A site built from strands, loops and the flanks of helices poses a mixed chemical problem: a binder has to cover nonpolar side chains, find partners for exposed backbone groups and accommodate charges of both signs. Here the site belonged to coenzyme PQQ synthesis protein D (PqqD) from Hathewaya histolytica, and the binder was an antibody Fv.

Target sequence: MKRGNNIKRNDNFLLYVPHIKHKEWELRKGNIVLFFRHDKVIEKVMAWLFNKPTVTDIKLDKISSQVWLLIDDKKNILEIAEKIRENTKDNLEISSKRLILFLRYLCSKGWIYFTK

Starting design: VH: DVQLQESGPSLVKPSQTLSLTCSVTGDSVSSGQWSWIRKFPGNRLEYMGYVSFSGDTYYNPSLKSRISITRDTSKNQYYLDLNSVTTEDTATYYCANRETAYWGQGTLVTVSA VL: DIVLTQSPATLSVTPGNSVSLSCRASQSVDMFLHWYQQKSHESPRLLIKYSDSRVSGIPSRFRGRGRGTRFRLSINSVETEDFGMYFCQQVLDDIGTFGGGTKLEIK

In silico complex, binder last:
């Protein structure tokens, strides 16, 4: 494999292992649904006043859902990228770049974390 | 670690309601997805239904007029009610976490006159 | 309504030999299939999730494969502790149906 500057700079990060931090999720018809509770006292008062639910959700698309399911506390980012490439027939470099962007997004939302 | 323990009667008469309790320890019942599954004589498994994080329930269509799954967050328990039972409802009943697929030990319920 | 058909119903094997168990779905479940083992007087134990992802603590001799409608569970070099019932479950639907099971027994 060619080692470009992006791959070389990301070599250490590709060996990081992602972990699910947001535990409240379910699989519904092939899609991951993340649930978010709004059950602090203020949120309960607002839900009562405005007839709003105290639990909301976010649905991940099919590809994002497959990435989520590959986060198993054992596979590093490179291994996940290789598995995604097998499933999608994409180029590994493209799969790794897309995967890194998505995992960084999940981390910025507080839904996953990494270990070395 | 999450632990699940089924409890309830071992014998129920036909036409009555079968009521079972699953006691959950090591996690909050409001923070998971909780299932009831049964195993008939002859090793056939049937997924009965579950309660979602939101509190919504999902039932096997074959049971949906007879089944109710509820939860009580203050007791950290969830429940199965199966109405109008017949001898065909004789089975080992399991509670389980839907995500982790940890199952309780199971409880045999016999429906007999 | 997705029907899972497991075959064979009973599989007799001498310890040390390898076996392969089949699960066929009436319509595609993509990768959304689990494999369970149930020994006598025990609760089912999850072996493989999502077709080919071995659960932590499950020996490497257990391998899953398949996508769509045809799935297999392979056991390399069967050990005496492996005898029991094996079930597949589709997890595409909200109410995930089970296959009828394969009994793995000593020959």
């Amino acid at each position: 494999m060619k080692r470009g500057n992006n791959i070389k700079r990301n070599d250490n990060f590709l060996l990081y292992v992602p972990h699910i931090k947001h535990k409240e999720w379910e699989l519904r018809k092939g899609n991951i649904v993340l649930f978010f509770r709004h059950d602090k006292v203020i949120e309960k008062v607002m839900a009562w006043l405005f007839n709003k639910p105290t639990v909301t959700d976010i649905k991940l698309d099919k590809i994002s859902s497959q990435v989520w399911l590959l986060i198993d506390d054992k596979k590093n980012i490179l291994e996940i990228a290789e598995k995604i490439r097998e499933n999608t027939k994409d180029n590994l470099e493209i799969s790794s770049k897309r995967l890194i962007l998505f995992l960084r997004y999940l981390c910025s939302k507080g839904w996953i974390y990494f270990t070395k | 670690d999450v632990q699940l323990q089924e409890s309830g009667p071992s014998l129920v008469k036909p036409s009555q309601t079968l009521s079972l309790t699953c006691s959950v320890t090591g996690d909050s019942v409001s923070s998971g997805q909780w299932s009831w599954i049964r195993k008939f004589p002859g090793n056939r498994l049937e997924y009965m239904g579950y309660v979602s994080f939101s509190g919504d329930t999902y039932y096997n269509p074959s049971l949906k007029s007879r089944i109710s799954i509820t939860r009580d967050t203050s007791k950290n328990q969830y429940y199965l009610d199966l109405n109008s039972v017949t001898t065909e409802d004789t089975a080992t009943y399991y509670c389980a976490n839907r995500e982790t697929a940890y199952w309780g030990q199971g409880t045999l319920v016999t429906v007999s006159a | 309504d997705i029907v899972l058909t497991q075959s064979p119903a009973t599989l007799s094997v001498t310890p040390g030999n390898s076996v392969s168990l089949s699960c066929r779905a009436s319509q595609s479940v993509d990768m959304f299939l689990h494999w369970y083992q149930q020994k006598s007087h025990e609760s089912p134990r999850l072996l493989i999730k999502y077709s080919d992802s071995r659960v932590s603590g499950i020996p490497s001799r257990f391998r899953g494969r398949g996508r769509g409608t045809r799935f297999r569970l392979s056991i390399n070099s069967v050990e005496t502790e492996d005898f029991g019932m094996y079930f597949c479950q589709q997890v595409l639907d909200d109410i995930g149906t089970f296959g009828g099971g394969t009994k793995l027994e000593i020959k």

All structures and effects on binding were computed, not measured. Numbering is sequential along each chain; binder residues are marked VH or VL, and unmarked residues belong to the target.

The first design was VH E99M + VL Y50K. VH Glu99 had hydrogen-bonded to and rested against Trp25, while VL Tyr50 had covered Leu27 and Leu69. The pair was likely a large setback. The complex could not be modelled reliably, so no new contacts could be read. Losing a hydrogen bond or placing a charge beside two leucines might each have been responsible.

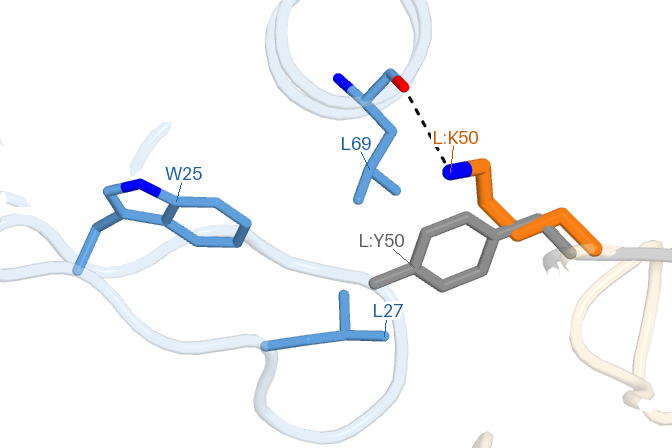
VL Y50K is shown with the old side chain in gray, the new one in orange, and target Trp25, Leu27 and Leu69 in blue. In every panel, a dashed line is a polar contact in that particular model; the description keeps to bonds found in a majority of the models.

In VH Y58K + VL F32W, two aromatic residues changed. VH Tyr58 had lain against Arg28 and hydrogen-bonded to it, and VL Phe32 had touched Leu27, Gly30 and Leu69. Predicted binding by this variant trailed far behind that of the running best, still the starting design. Again no dependable pose emerged. Repulsion between lysine and Arg28 was one plausible cause, and crowding by the larger indole another.

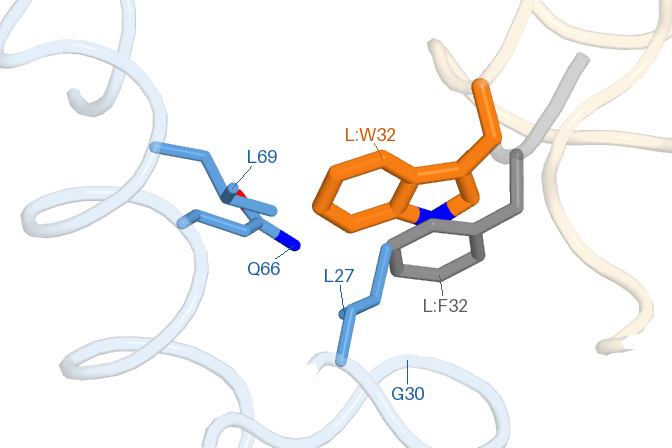
VL F32W is shown with target Leu27, Gly30, Gln66 and Leu69.

Next came VH Q33N + VL L92Q. VH Gln33 had hydrogen-bonded to the Trp25 backbone and touched Glu26; VL Leu92 had leaned on Lys29, their backbones joined by a hydrogen bond. The pair was expected to weaken binding. Both new residues kept those contacts, but VL Tyr50 lost Leu27, which suggested a small shift in how the Fv sat.

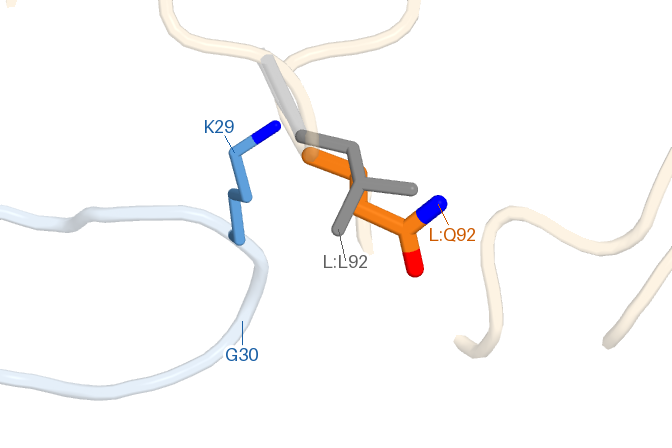
VL L92Q appears beside target Lys29 and Gly30.

VH Q33H + VL D52E changed the same glutamine beside Trp25 and Glu26, and lengthened VL Asp52, the salt-bridge partner of Lys83. For this binder, modelled association was disfavored relative to the running best. The old contacts survived, but VL Glu52 lay near Glu86, and VL Arg54 near Lys74. These like-charge pairings may have contributed, although the histidine's effect could not be separated.

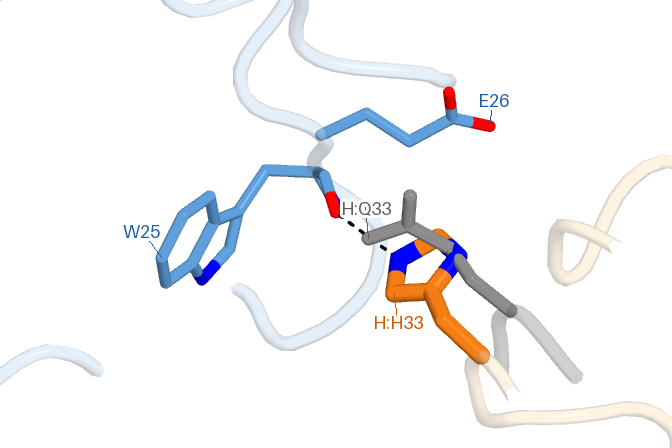
VH Q33H is drawn with target Trp25 and Glu26.

The substitution VL D94N neutralized an aspartate in CDR-L3 that had only grazed Arg28 and Lys29. It was likely a setback. The asparagine brushed Leu27 and Arg28, while VH Tyr58 lost its packing against Arg28 and VL Tyr50 its contact with Leu27. Because charges act beyond touching distance, the aspartate may have helped to position the Fv against this basic stretch.

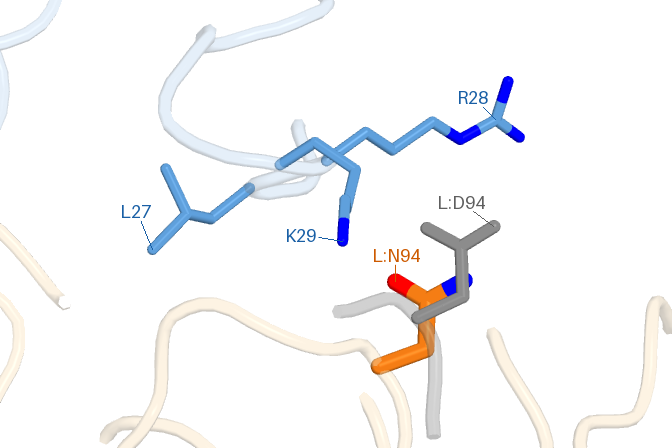
VL D94N is shown near target Leu27, Arg28 and Lys29.

VH F53I replaced a ring in CDR-H2 that had rested on the strand residues Glu24, Trp25 and Phe35. Predicted binding by this variant far surpassed that of the running best. Isoleucine kept those neighbors and added a backbone hydrogen bond with Glu26, while VH Ser31 gained packing and a hydrogen bond with Glu24. The smaller, branched side chain probably let the loop settle closer to the strands. This design became the running best, and VH F53I was carried forward.

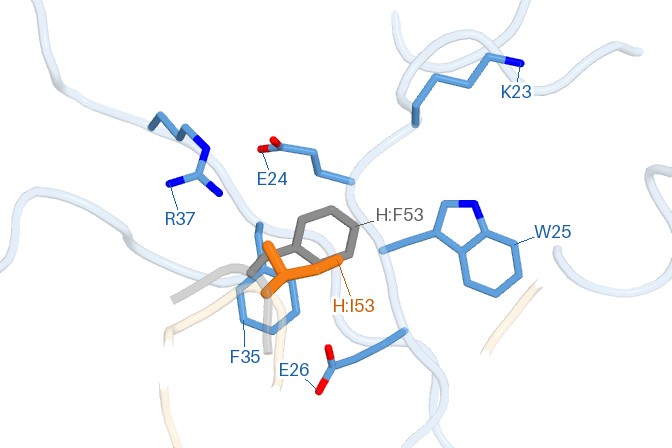
VH F53I appears among target Glu24, Trp25, Glu26 and Phe35.

On that background came VH S54D + VL F32W. VH Ser54 had touched Phe35, and VL Phe32 now lay on Leu27 and Gly30. The pair was expected to weaken binding greatly. The aspartate kept Phe35 and formed a salt bridge with Arg28, but sat close to Glu26. The tryptophan touched Leu27 and Leu69, and VL Asp94 bonded to the Lys29 backbone. Meanwhile VH Ser52 lost its hydrogen bond to Glu26, and VH Tyr58 and VL Tyr50 lost packing on Arg28 and Leu27, respectively. Charge repulsion, added bulk or both apparently outweighed the gains.

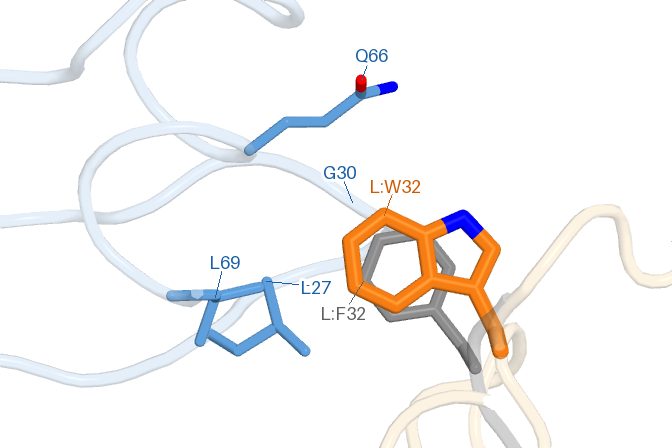
VL F32W is drawn against target Leu27, Gly30, Gln66 and Leu69.

VH I53L put an isomer in place of the isoleucine that contacted Glu24, Trp25, Glu26 and Phe35. Computed association was disfavored relative to the running best. Leucine preserved the packing, but the backbone bond with Glu26 disappeared, as did the links from VH Ser31 to Glu24 and VH Ser52 to Glu26. New hydrogen bonds from VL Asp30 to Gln66 and VL Ser53 to Lys75 did not compensate. Isoleucine branches at the beta carbon, unlike leucine or phenylalanine, so shape seemed to matter beyond hydrophobicity.

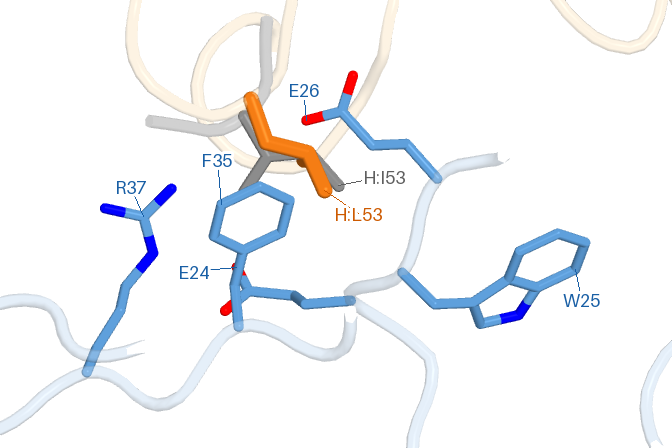
VH I53L is shown with target Glu24, Trp25, Glu26 and Phe35.

VH D56E extended an acidic residue that had no consistent partner on the target. It was likely a wash, and was not kept. Glutamate did reach Arg28 to form a salt bridge, but the cost of shedding water and ordering a flexible side chain may have cancelled the benefit.

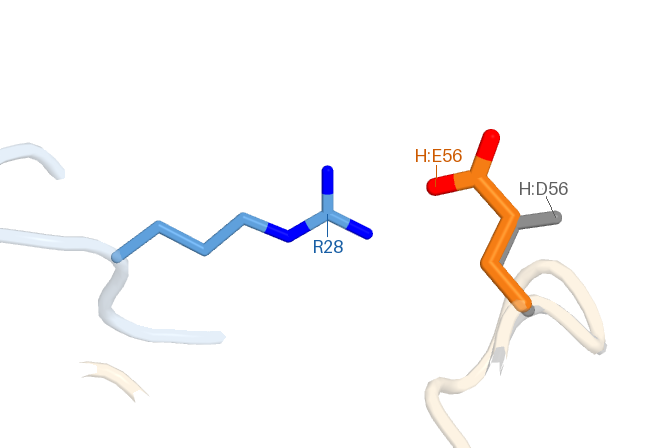
VH D56E appears with target Arg28.

In VH Y58L + VH R98K, the tyrosine had engaged Arg28 and the arginine had hydrogen-bonded to the Leu27 backbone. Predicted binding by this variant trailed that of the running best. Lysine maintained the backbone bond and VL Asp94 gained one to Lys29, but leucine made no lasting contact. Loss of the tyrosine's ring and hydroxyl was the more visible explanation, though neither substitution was tested alone.

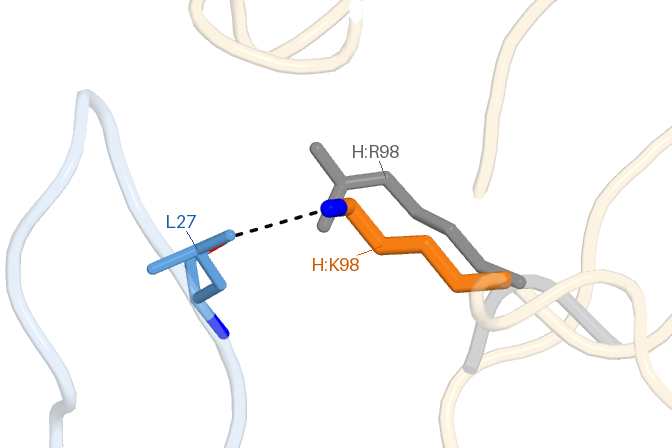
VH R98K is drawn beside target Leu27.

VH Q33R + VL L92Q revisited the glutamine at Trp25 and Glu26 and the leucine at Lys29. The pair was expected to leave binding about as it was, and the running best stood. Arginine kept the glutamine's contacts and added packing on Trp25, and VH Ile53 gained packing on Glu26, whereas VL Gln92 only skimmed Lys29 and Gly30. Gains on VH may have balanced losses on VL.

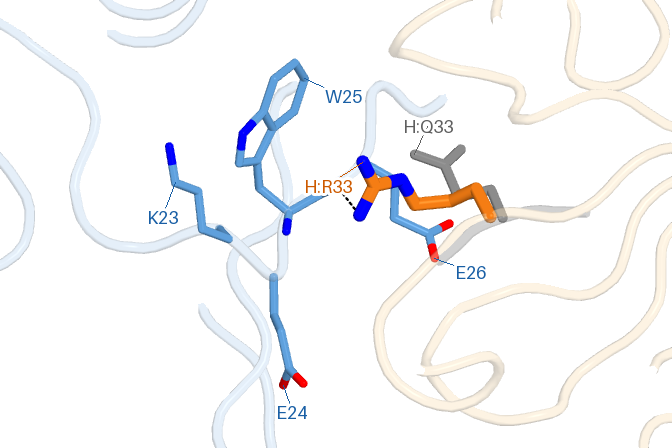
VH Q33R is shown with target Lys23, Glu24, Trp25 and Glu26.

VH S52H replaced a serine that had hydrogen-bonded to both Glu26 and Arg28. For this binder, modelled association was strongly disfavored relative to the running best. No trustworthy arrangement of the complex was obtained. An imidazole ring probably could not fit where a small hydroxyl had bridged the two residues.

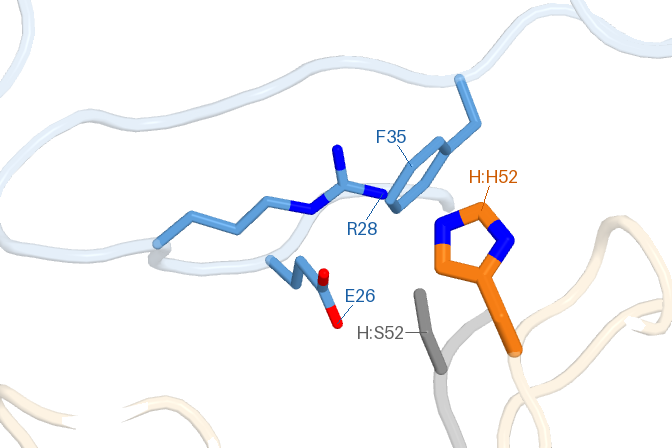
VH S52H appears among target Glu26, Arg28 and Phe35.

Two other serines changed in VH S31W + VH S54V, the first having bonded to Glu24 and the second having touched Phe35. This was likely a major setback. Tryptophan lay against Glu24 and Arg37 without the hydrogen bond, and valine still met Phe35. VL Asp30 gained a bond to Gln66, but those from VH Gln33 to Trp25 and VH Ser52 to Glu26 were lost. The extra bulk may have pushed the VH loops out of position.

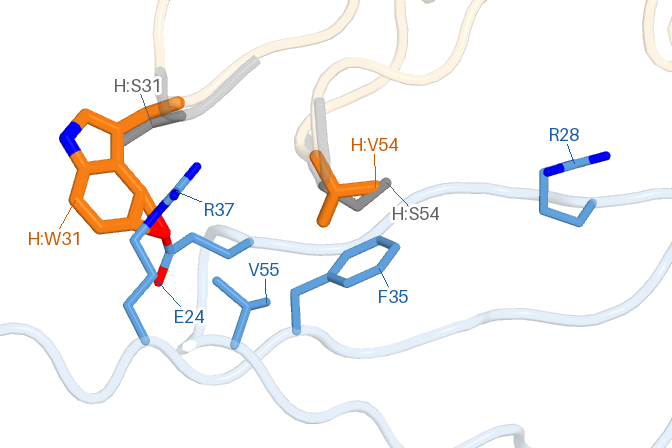
VH S31W + VH S54V is drawn with target Glu24, Arg28, Phe35 and Arg37.

VH Y50F + VH S54E altered a tyrosine at the fringe of Glu26 and Arg28, along with the serine on Phe35. Predicted binding fell far short of that of the running best. Phenylalanine had no stable contact, and glutamate kept Phe35 but approached the target's Asp57. Despite gains elsewhere, including hydrogen bonds from VL to Gln66 and Lys75, VH Ser52 lost Glu26, and VH Tyr58 and VH Glu99 lost packing. Acidic neighbors plausibly made VH position 54 a poor place for a carboxylate, although it was never changed alone.

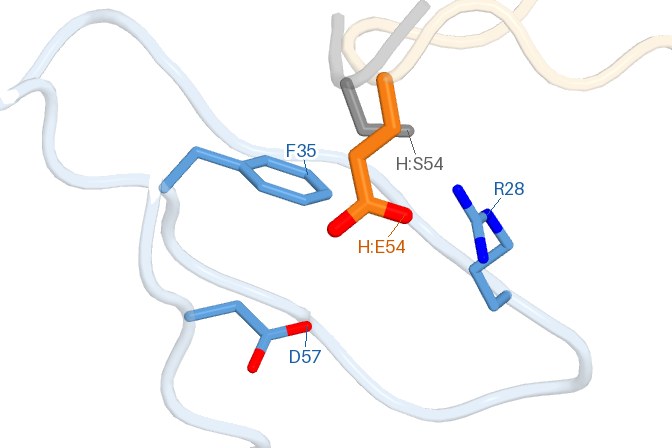
VH S54E is shown near target Arg28, Phe35 and Asp57.

VH Y50H + VL D94N combined two lightly engaged positions, the tyrosine near Glu26 and Arg28 and the aspartate near Arg28 and Lys29. The pair was expected to weaken binding. Histidine found no regular partner, and asparagine only brushed Lys29. VH Ser54 gained a hydrogen bond to Arg28, but VH Gln33, VH Ser52 and VH Tyr58 lost theirs to Trp25, Glu26 and Arg28, respectively. Since VL D94N had been unfavorable alone, the histidine's share remained uncertain.

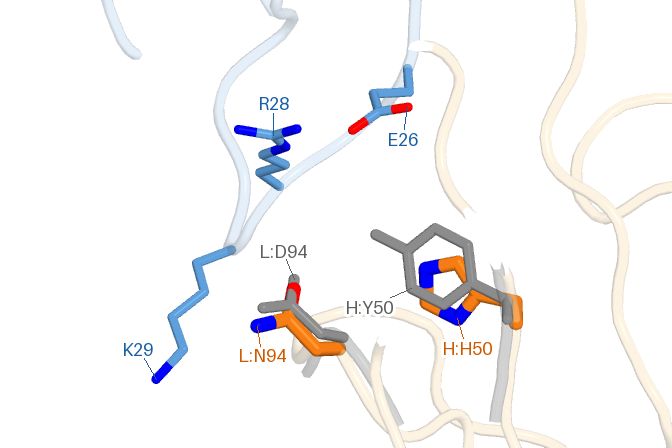
VH Y50H + VL D94N appears with target Glu26, Arg28 and Lys29.

In VH Q33P + VH E99K, the glutamine had bonded to the Trp25 backbone and touched Glu26, while the glutamate had rested on Trp25. For this binder, computed association was favored over the running best, and both substitutions were kept. Proline retained Glu26 but gave up the hydrogen bond. Lysine lay against Trp25 and bonded to the backbones of both Lys23 and Trp25. It seemed to take over and extend the glutamine's role, while proline may have stiffened CDR-H1, but neither could be credited alone.

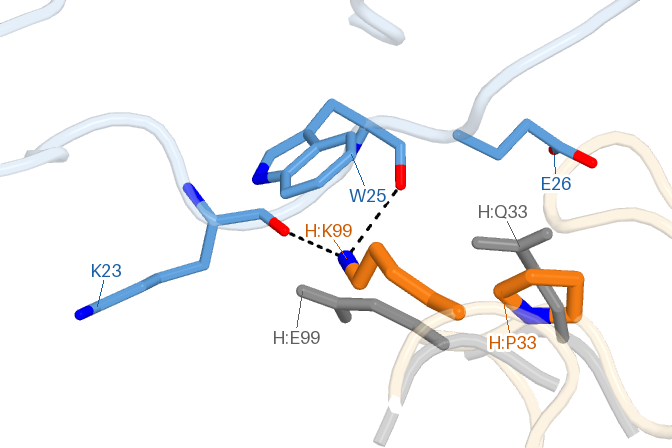
VH Q33P + VH E99K is drawn with target Lys23, Trp25 and Glu26.

The best design overall thus carried VH Q33P + VH F53I + VH E99K, with VL unchanged. Its interface was modelled with confidence, and it was predicted to bind far better than the starting design.

Final design: VH: DVQLQESGPSLVKPSQTLSLTCSVTGDSVSSGPWSWIRKFPGNRLEYMGYVSISGDTYYNPSLKSRISITRDTSKNQYYLDLNSVTTEDTATYYCANRKTAYWGQGTLVTVSA VL: DIVLTQSPATLSVTPGNSVSLSCRASQSVDMFLHWYQQKSHESPRLLIKYSDSRVSGIPSRFRGRGRGTRFRLSINSVETEDFGMYFCQQVLDDIGTFGGGTKLEIK

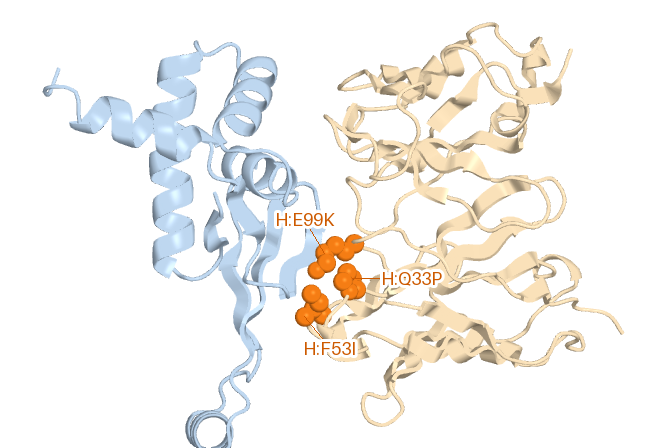
The whole final complex is shown with the target in pale blue, the binder in pale orange and the side chains that differ from the start as orange spheres.

The predictions favored a close fit of VH against the target from Lys23 to Arg28 and at Phe35. That meant beta-branched isoleucine at VH position 53, small hydrogen-bonding serines at VH positions 31 and 52, serine at VH position 54, and VH Tyr58 against Arg28. Exposed target backbone was served by long hydrogen-bond donors, VH Arg98 and VH Lys99, the latter together with VH Pro33. The favored design also kept VL Phe32 and VL Tyr50 over Leu27, VL Leu92 at Lys29, VL Asp52 opposite Lys83, and VL Asp94 near the basic stretch.

The predictions disfavored a ring at VH position 52, leucine or phenylalanine at VH position 53, and asparagine in place of VL Asp94. With less certainty, because the substitutions came in pairs, they also argued against acids at VH position 54, tryptophan at VH position 31 or VL position 32, and replacing the contacting tyrosines. Overall, they favored preserving the hydrogen bonds around Glu26 and Arg28 over adding bulk or another salt bridge.